# Side-chain changes in a minibinder against a Sphingomonas DUF3887 protein

The target was a DUF3887 domain-containing protein from Sphingomonas. Its binding site combined a helical face with neighbouring β-strands and loops.

Target sequence: MRLGLIAVAALTMTTAATGQTAEQGQYASQLRTMLTAVAGGTCPEALMGEGLLKACREQLPQMAPAIKAAGAIQSVKLDKAQDANGQRYEKYTVSFASGKPSTWVIGGLKDGRFEAVYSLGD

Starting 64-residue binder: DDELPIMFFAANAKIVAELYLKFVPREEVIKRVKSMIKEIEEKGLEKKYSYLYKNLKELLKELQ

Backbone model:
Amino acid sequence: MRLGLIAVAALTMTTAATGQTAEQGQYASQLRTMLTAVAGGTCPEALMGEGLLKACREQLPQMAPAIKAAGAIQSVKLDKAQDANGQRYEKYTVSFASGKPSTWVIGGLKDGRFEAVYSLGD
Amino acid sequence: DDELPIMFFAANAKIVAELYLKFVPREEVIKRVKSMIKEIEEKGLEKKYSYLYKNLKELLKELQ
């Protein structure tokens, strides 16, 4: 096969996928990236669908200092995954350096952008 | 004493309600949503957080 070099995919080595472990789920790194960006005062447009981006921008003045005060993210642990409306959603426990954990849901991925990210409290 | 609960929502309260209930018991979701609405109202933040406030009110309506 001429595109057996696309076995090349070998090349990509699914390495992009290896940024995620089974215990961290599929969206752990994107969730970490979002929370880190928000703590730094920005809503990452590359990860956020239109509605999520609007929600993020409205809440950013409140969210940024709150997440920043929680400290560096220590861990992002998958609790549960669920499919809804043909899309994957994952629930995570995020631990911060302050010792304060929080629970987040992230999902609805389309073209690299999520439709939903929200805290469950705690 | 804490700041408002931090929530990102998609724009569609019906979809958010459906997804929320997949992970959290309905009574707990209702309690949390009511608490957030009450805090916004008590602090007079309805205009500052108008998109969130609207979405929470719609979410509560879908849950009840």

All structures and binding outcomes here were computed, and none was measured. Each step altered the current lead, meaning the best design so far, and was compared with it. Changes refer to binder residues and were carried forward only where stated.

## Step 1: p.Tyr49Asn

Binder loop residue Tyr49 lay against target Gln62 and hydrogen-bonded to it. Given p.Tyr49Asn, predicted binding stayed level. The asparagine touched target Glu58 instead, which may have offset the lost bond.

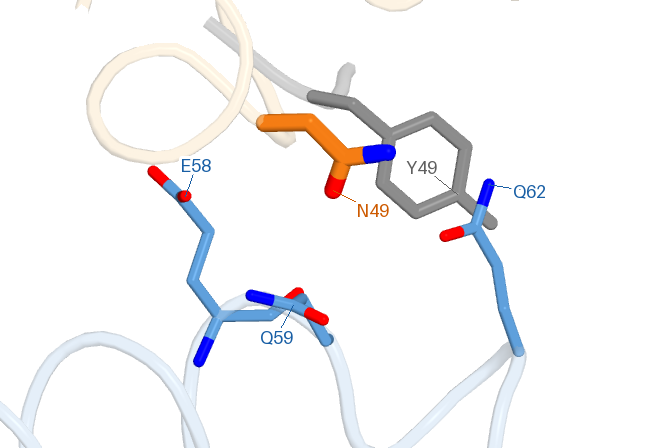
Change p.Tyr49Asn, with the old side chain gray, the new one orange, and target Glu58, Gln59 and Gln62 blue. These views use one predicted model apiece and draw its polar contacts as dashes; the discussion ignores those that don't recur across predictions.

## Step 2: p.Glu18Lys and p.Arg32Met

Glu18, in the binder's first helix, hydrogen-bonded to target Asn85, while Arg32, in its second, grazed target Gly121 and Asp122. Following both changes, the binder was predicted to bind as strongly as before. The pose shifted and methionine brushed target Leu120. Lysine kept the hydrogen bond, plausibly because an amide can partner either charge.

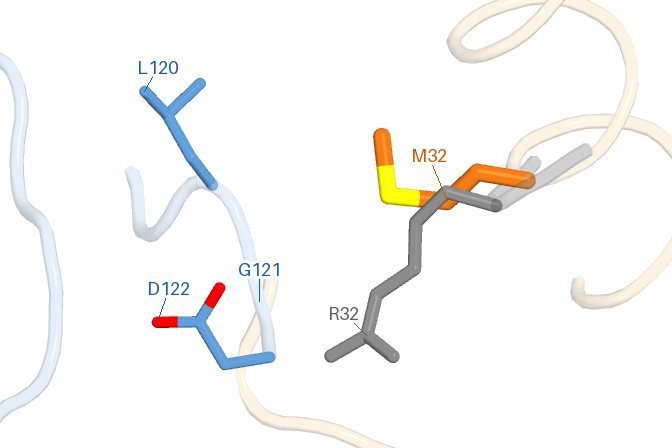
Change p.Arg32Met beside target Leu120, Gly121 and Asp122.

## Step 3: p.Leu4Ile and p.Phe8Ile

Binder loop residue Leu4 touched target Gln62. Phe8, on the binder's strand, paired backbones with target Val117 and lay against a hydrophobic patch including target Leu52, Cys56 and Met63. Carrying both isoleucines, the binder formed a modelled interaction matching the current lead's. It repositioned, leaving neither new residue in firm contact, so the contacts did not explain the tolerance.

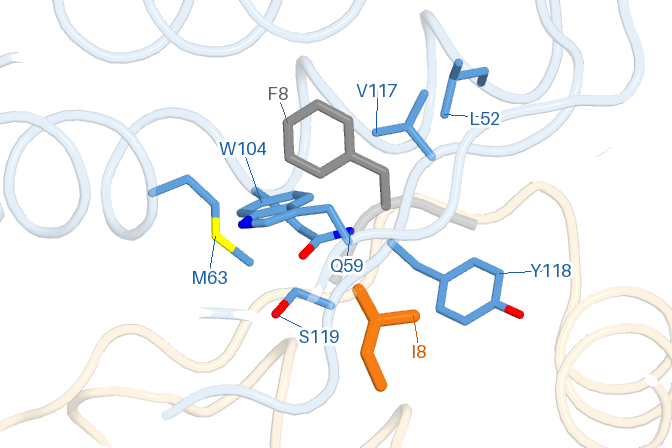
Change p.Phe8Ile near target Leu52, Met63 and Val117.

## Step 4: p.Leu19Ala and p.Tyr51Phe

Leu19, in the binder's first helix, touched target Tyr89; Tyr51, in its third, met target Lys54, Ala55 and Glu58. With both changes, computed binding came out about equal. In a shifted pose, alanine gained a backbone hydrogen bond to target Tyr118, perhaps balancing those lost to target Glu58.

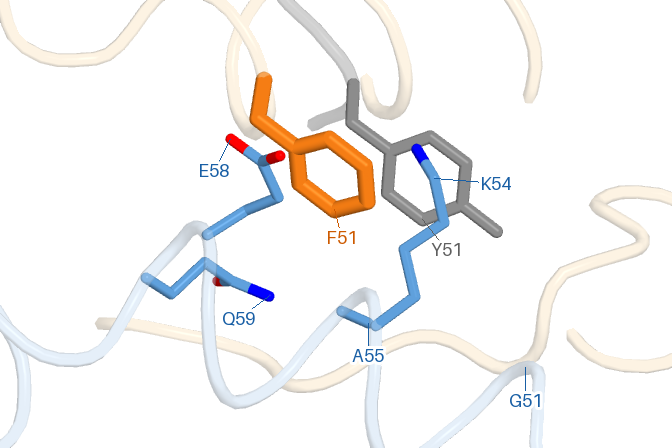
Change p.Tyr51Phe beside target Ala55, Glu58 and Gln59.

## Step 5: p.Ala10Gly and p.Val29Ala

Binder strand residue Ala10 rested on target Glu115, whereas Val29, in the binder's second helix, lacked steady target contact. Given both changes, predicted binding rose, and this became the current lead. Glycine only skimmed the target and alanine remained uninvolved, but the pose shifted, bringing binder Val16 onto target Tyr118 and binder Met36 onto target Leu120. Glycine's flexibility may have allowed this, although neither change was isolated.

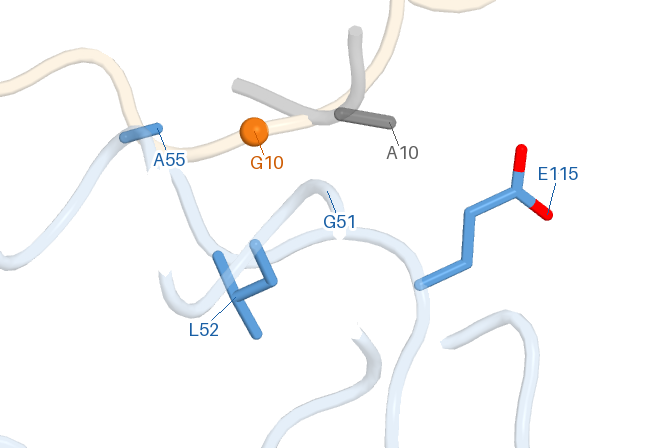
Change p.Ala10Gly near target Leu52, Ala55 and Glu115.

## Step 6: p.Phe8His and p.Leu59Val

Binder Phe8 now touched target Tyr118 and made a backbone hydrogen bond to target Gln59. Leu59, in the binder's third helix, met target Leu120. Following both changes, the binder was predicted to bind more weakly. It could not be placed reliably, so any explanation, such as lost hydrophobic surface, remained tentative.

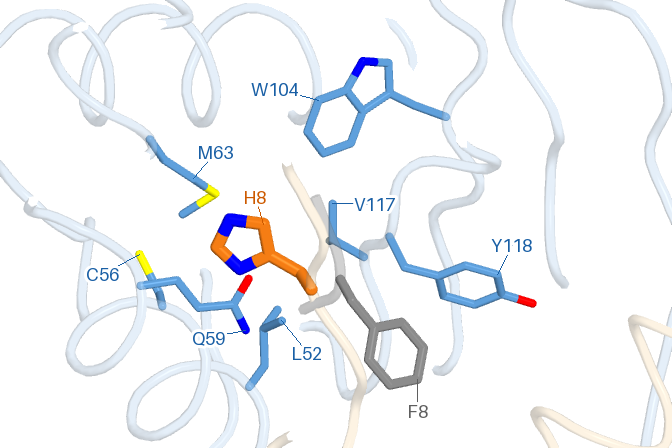
Change p.Phe8His with target Gln59, Val117 and Tyr118.

## Step 7: p.Lys48Gln

Binder loop residue Lys48 hydrogen-bonded through its backbone to target Gln62. Carrying p.Lys48Gln, the binder matched the current lead in modelled affinity. The bond persisted, presumably because it did not require a particular side chain.

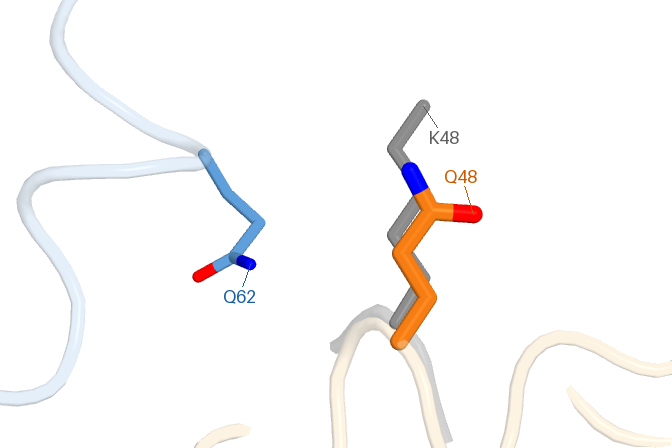
Change p.Lys48Gln beside target Gln62.

## Step 8: p.Phe9Val

Binder strand residue Phe9 contacted target Leu52, Met63 and Val117, pairing backbones with the last. For this binder, p.Phe9Val was predicted to be binding-neutral. Valine made only glancing contacts, but the pose moved, and new hydrogen bonds from binder Arg32 and Tyr49 to target Leu120 and Gln62, respectively, may have compensated.

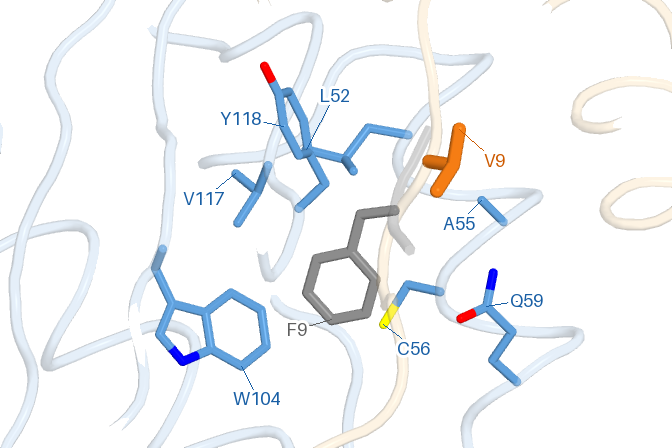
Change p.Phe9Val near target Leu52, Gln59 and Val117.

## Step 9: p.Ile6Lys and p.Gly10Ser

Binder loop residue Ile6 leaned on target Leu120, and binder Gly10 lay loosely by target Leu52 and Glu115. With both changes, computed binding came out stronger, and both were kept. Lysine retained the Leu120 contact, probably through its aliphatic stem, and serine touched the target only lightly. The contacts offered no clear reason for the gain.

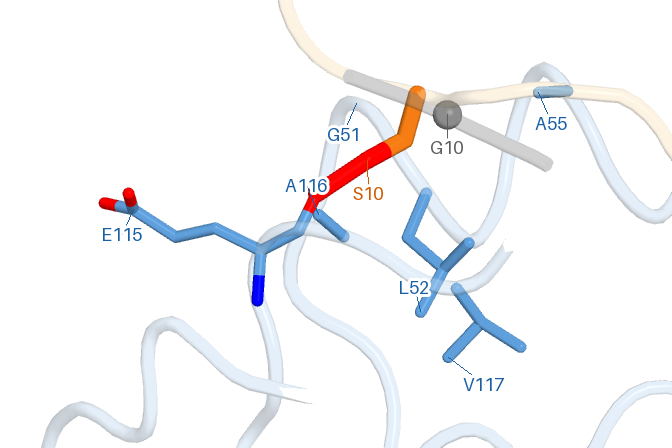
Change p.Gly10Ser near target Glu115, Ala116 and Val117.

## Step 10: p.Phe8Met and p.Tyr20Val

The backbone of binder Phe8 bonded to target Gln59, and Tyr20, in the binder's first helix, touched target Leu120. Given both changes, predicted binding dropped. Methionine lost the hydrogen bond, while valine contacted target Tyr118 and Leu120. Removal of either aromatic ring could have been responsible.

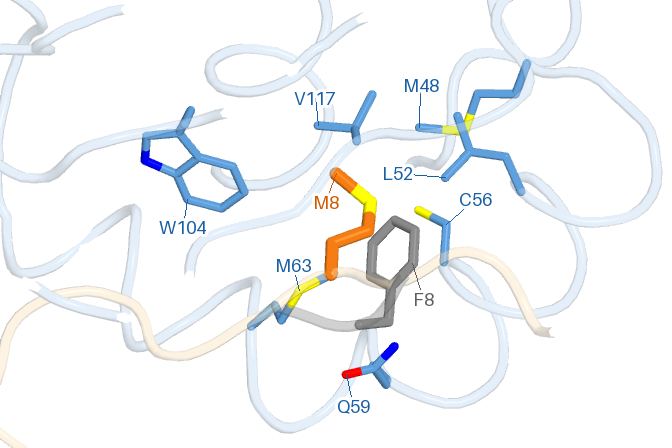
Change p.Phe8Met near target Gln59, Met63 and Val117.

## Step 11: p.Phe8Tyr and p.Phe23Leu

Binder Phe8 bonded to target Gln59, while Phe23, in the binder's first helix, covered target Lys80, Gln82, Lys91 and Val105. Following both changes, the binder was expected to bind as strongly as before. Tyrosine kept the bond and reached target Leu120, possibly making up for leucine, which retained only the two lysines.

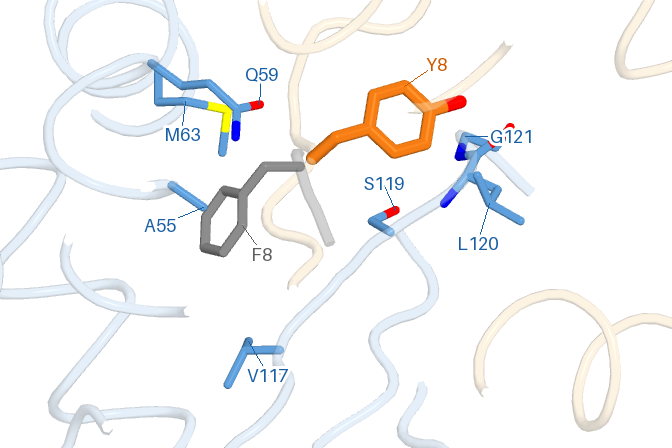
Change p.Phe8Tyr near target Gln59, Ser119 and Leu120.

## Step 12: p.Met7Pro and p.Met36Ile

Binder loop residue Met7 touched target Met63 and Trp104 and paired backbones with target Ser119. Met36, in the binder's second helix, met target Leu120. Carrying both changes, the binder formed a weaker modelled interaction than the current lead. Proline kept only target Met63, and isoleucine made no lasting contact. Proline's lack of an amide hydrogen may have broken the pairing, though either change could have contributed.

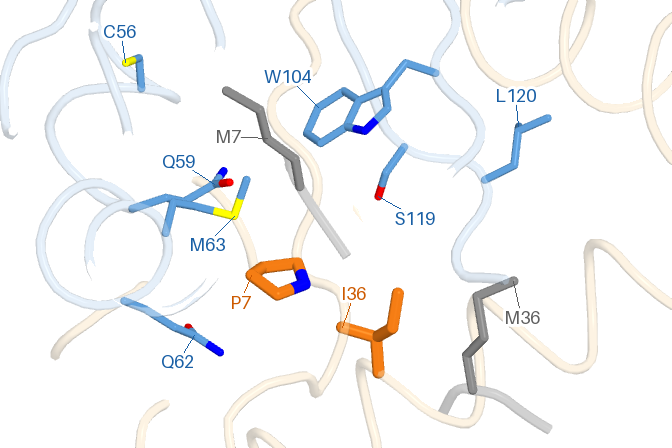
Changes p.Met7Pro and p.Met36Ile with target Met63, Trp104, Ser119 and Leu120.

## Step 13: p.Phe8Leu

Binder Phe8 engaged target Gln59 through its backbone. For this binder, p.Phe8Leu hindered predicted binding. Leucine preserved that bond and touched target Tyr118, so no lost contact accounted for the decline. A flat ring may have fitted this lead better than a branched chain.

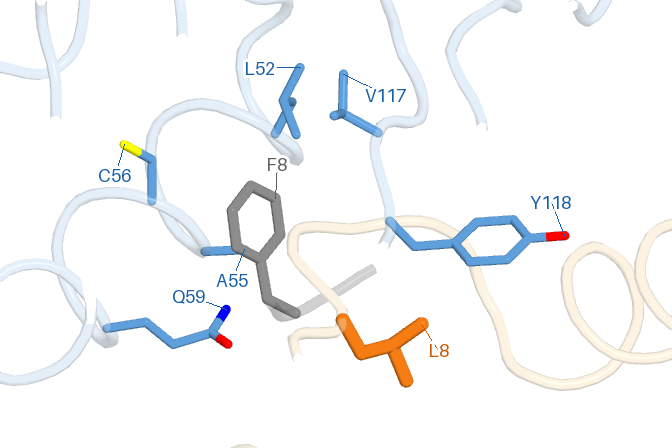
Change p.Phe8Leu near target Gln59, Val117 and Tyr118.

## Step 14: p.Leu19Glu

Binder Leu19 sat against target Tyr89 and Tyr118. With p.Leu19Glu, computed binding came out weaker. Glutamate touched only the former, and partly burying a charge beside aromatic rings was probably costly.

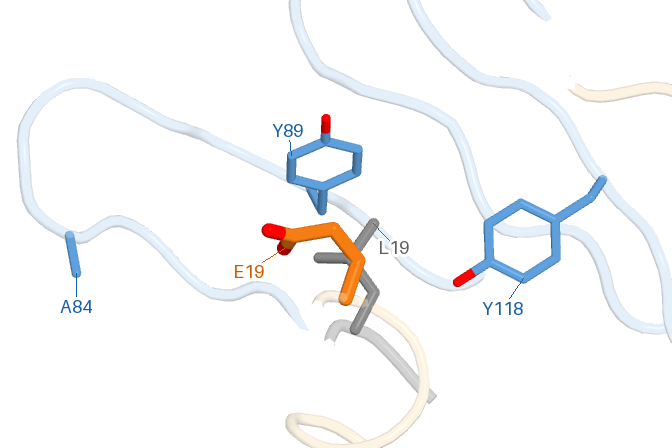
Change p.Leu19Glu beside target Ala84, Tyr89 and Tyr118.

## Step 15: p.Leu19Ser

Binder Leu19 again started against target Tyr89 and Tyr118. Given p.Leu19Ser, predicted binding rose sharply, and the change was kept. Serine stayed against the first tyrosine and hydrogen-bonded to the second, while binder Tyr20 gained contact with target Tyr118 and a bond to the backbone of target Leu120. A small, neutral hydroxyl group probably let the helix settle closer. Smallness alone may not have sufficed, since alanine had brought no gain, albeit in a paired change on an earlier lead.

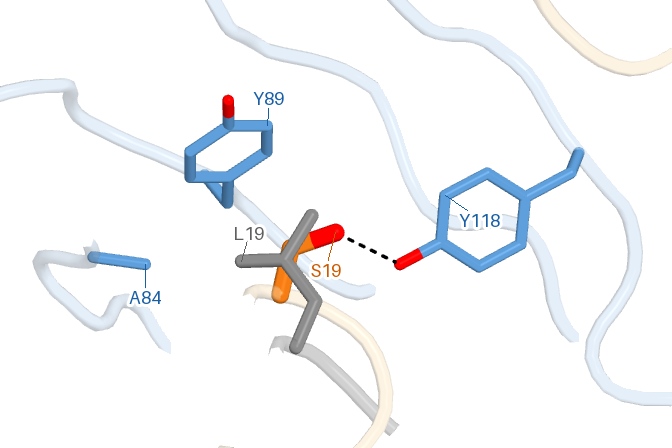
Change p.Leu19Ser beside target Ala84, Tyr89 and Tyr118.

## Step 16: p.Ser10Gly and p.Tyr20Trp

Binder Ser10 skimmed the target around Val117, and binder Tyr20 engaged target Tyr118 and Leu120. Following both changes, the binder was predicted to bind more strongly and became the current lead. Glycine paired backbones with target Val117, and tryptophan covered both of the tyrosine's partners but lost the bond to Leu120. Binder Phe8 now paired with target Ser119. Closer strand pairing, the broader ring or both may have helped.

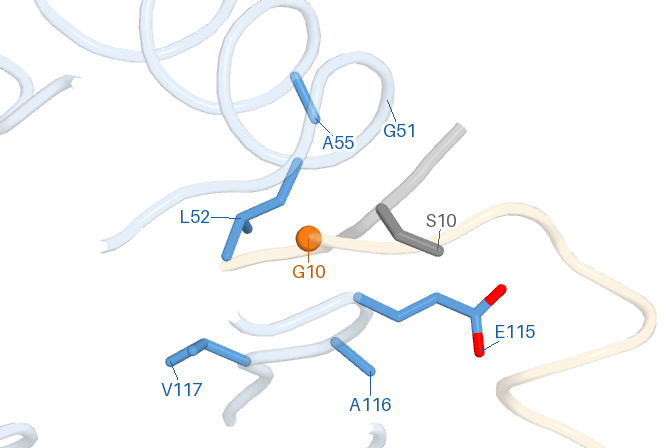
Change p.Ser10Gly near target Glu115, Ala116 and Val117.

## Step 17: p.Phe8Ile and p.Glu18Arg

Binder Phe8 now nestled among target residues including Leu52, Met63, Trp104 and Val117, and binder Glu18 bonded to target Asn85. Carrying both changes, the binder formed a far weaker modelled interaction. Isoleucine left the patch for target Gln59 and Leu120, arginine found no stable partner, and binder Gly10 lost its pairing. This lead may have depended on the ring more than the starting design did, though arginine's share was unresolved.

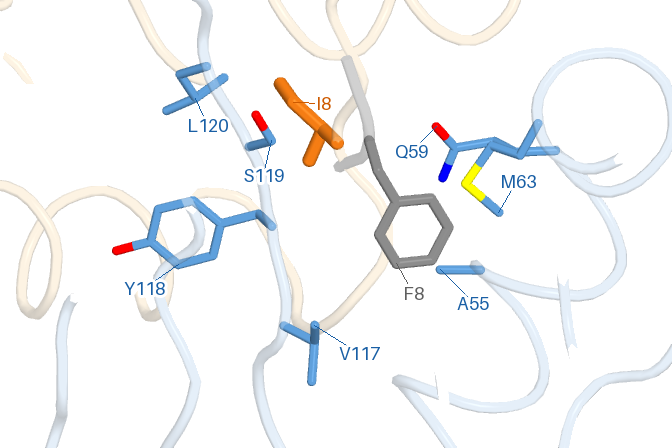
Change p.Phe8Ile near target Gln59, Val117 and Leu120.

## Step 18: p.Glu18His and p.Trp20Leu

Binder Glu18 bonded to target Asn85, and binder Trp20 spanned target Tyr118 and Leu120. For this binder, the pair hindered predicted binding. Histidine kept its bond, but leucine no longer reached target Leu120, and binder Phe8 lost its backbone pairing. The smaller side chain at position 20 was a plausible but unisolated cause.

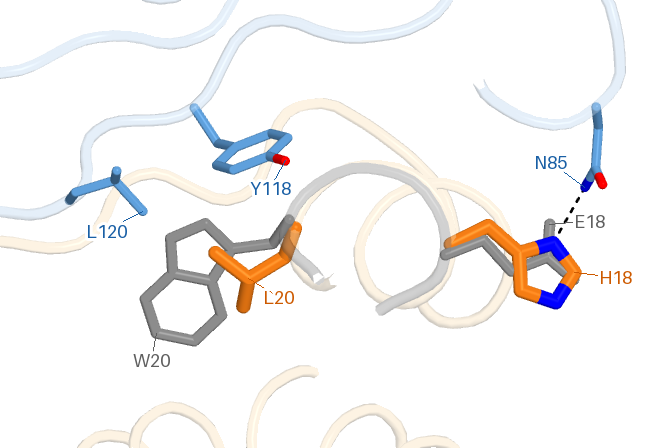
Changes p.Trp20Leu and p.Glu18His with target Asn85, Tyr118 and Leu120.

## Step 19: p.Lys22Val and p.Tyr49Asn

Lys22, in the binder's first helix, lay along target Gln82 and Ala84, and binder Tyr49 touched target Gln62. With both changes, computed binding came out far weaker. Valine lost target Ala84, asparagine scarcely reached target Gln62, and binder Phe8 came unpaired from target Ser119. Because p.Tyr49Asn alone had been neutral, valine seemed the likelier cause, although the lead had since changed.

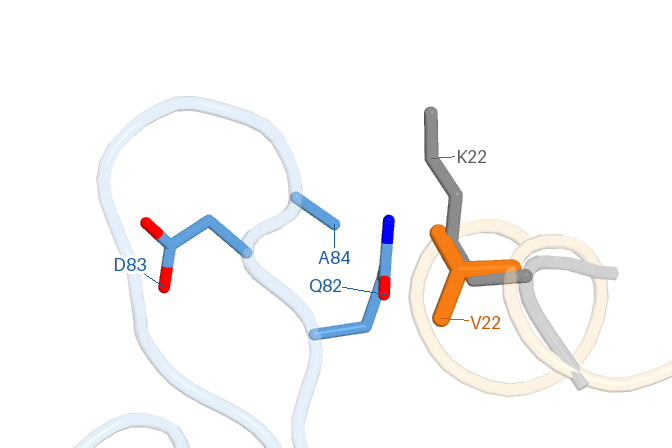
Change p.Lys22Val beside target Gln82, Asp83 and Ala84.

## The final design and what the predictions favored

The best design came from step 16 and was predicted to bind far more strongly than the start. It carried p.Ile6Lys, p.Ala10Gly, p.Leu19Ser, p.Tyr20Trp and p.Val29Ala.

Final sequence: DDELPKMFFGANAKIVAESWLKFVPREEAIKRVKSMIKEIEEKGLEKKYSYLYKNLKELLKELQ

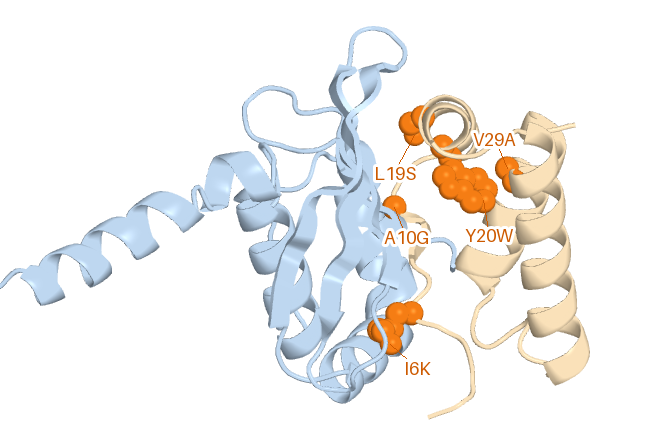
The final complex, with the target pale blue, the binder pale orange and side chains differing from the start as orange spheres.

The predictions favored a binder strand paired with target Val117 and Ser119, with glycine at binder position 10 and phenylalanine at position 8 against target Leu52, Met63, Trp104 and Val117. On the binder's first helix, they favored a small, neutral hydrogen-bonding residue at position 19, the only gain traced to a single change, and a large aromatic at position 20 over target Tyr118 and Leu120. Binder Lys22 and Phe23 extended the interface across the target's strands, while binder Lys48, Tyr49 and Tyr51 met its helical face.

The predictions disfavored leucine at binder position 8 and glutamate at position 19. On the weaker evidence of paired changes, they also argued against histidine, methionine or, once the strand was closely paired, isoleucine at position 8, proline at position 7, smaller aliphatic residues at position 20 and valine at position 22.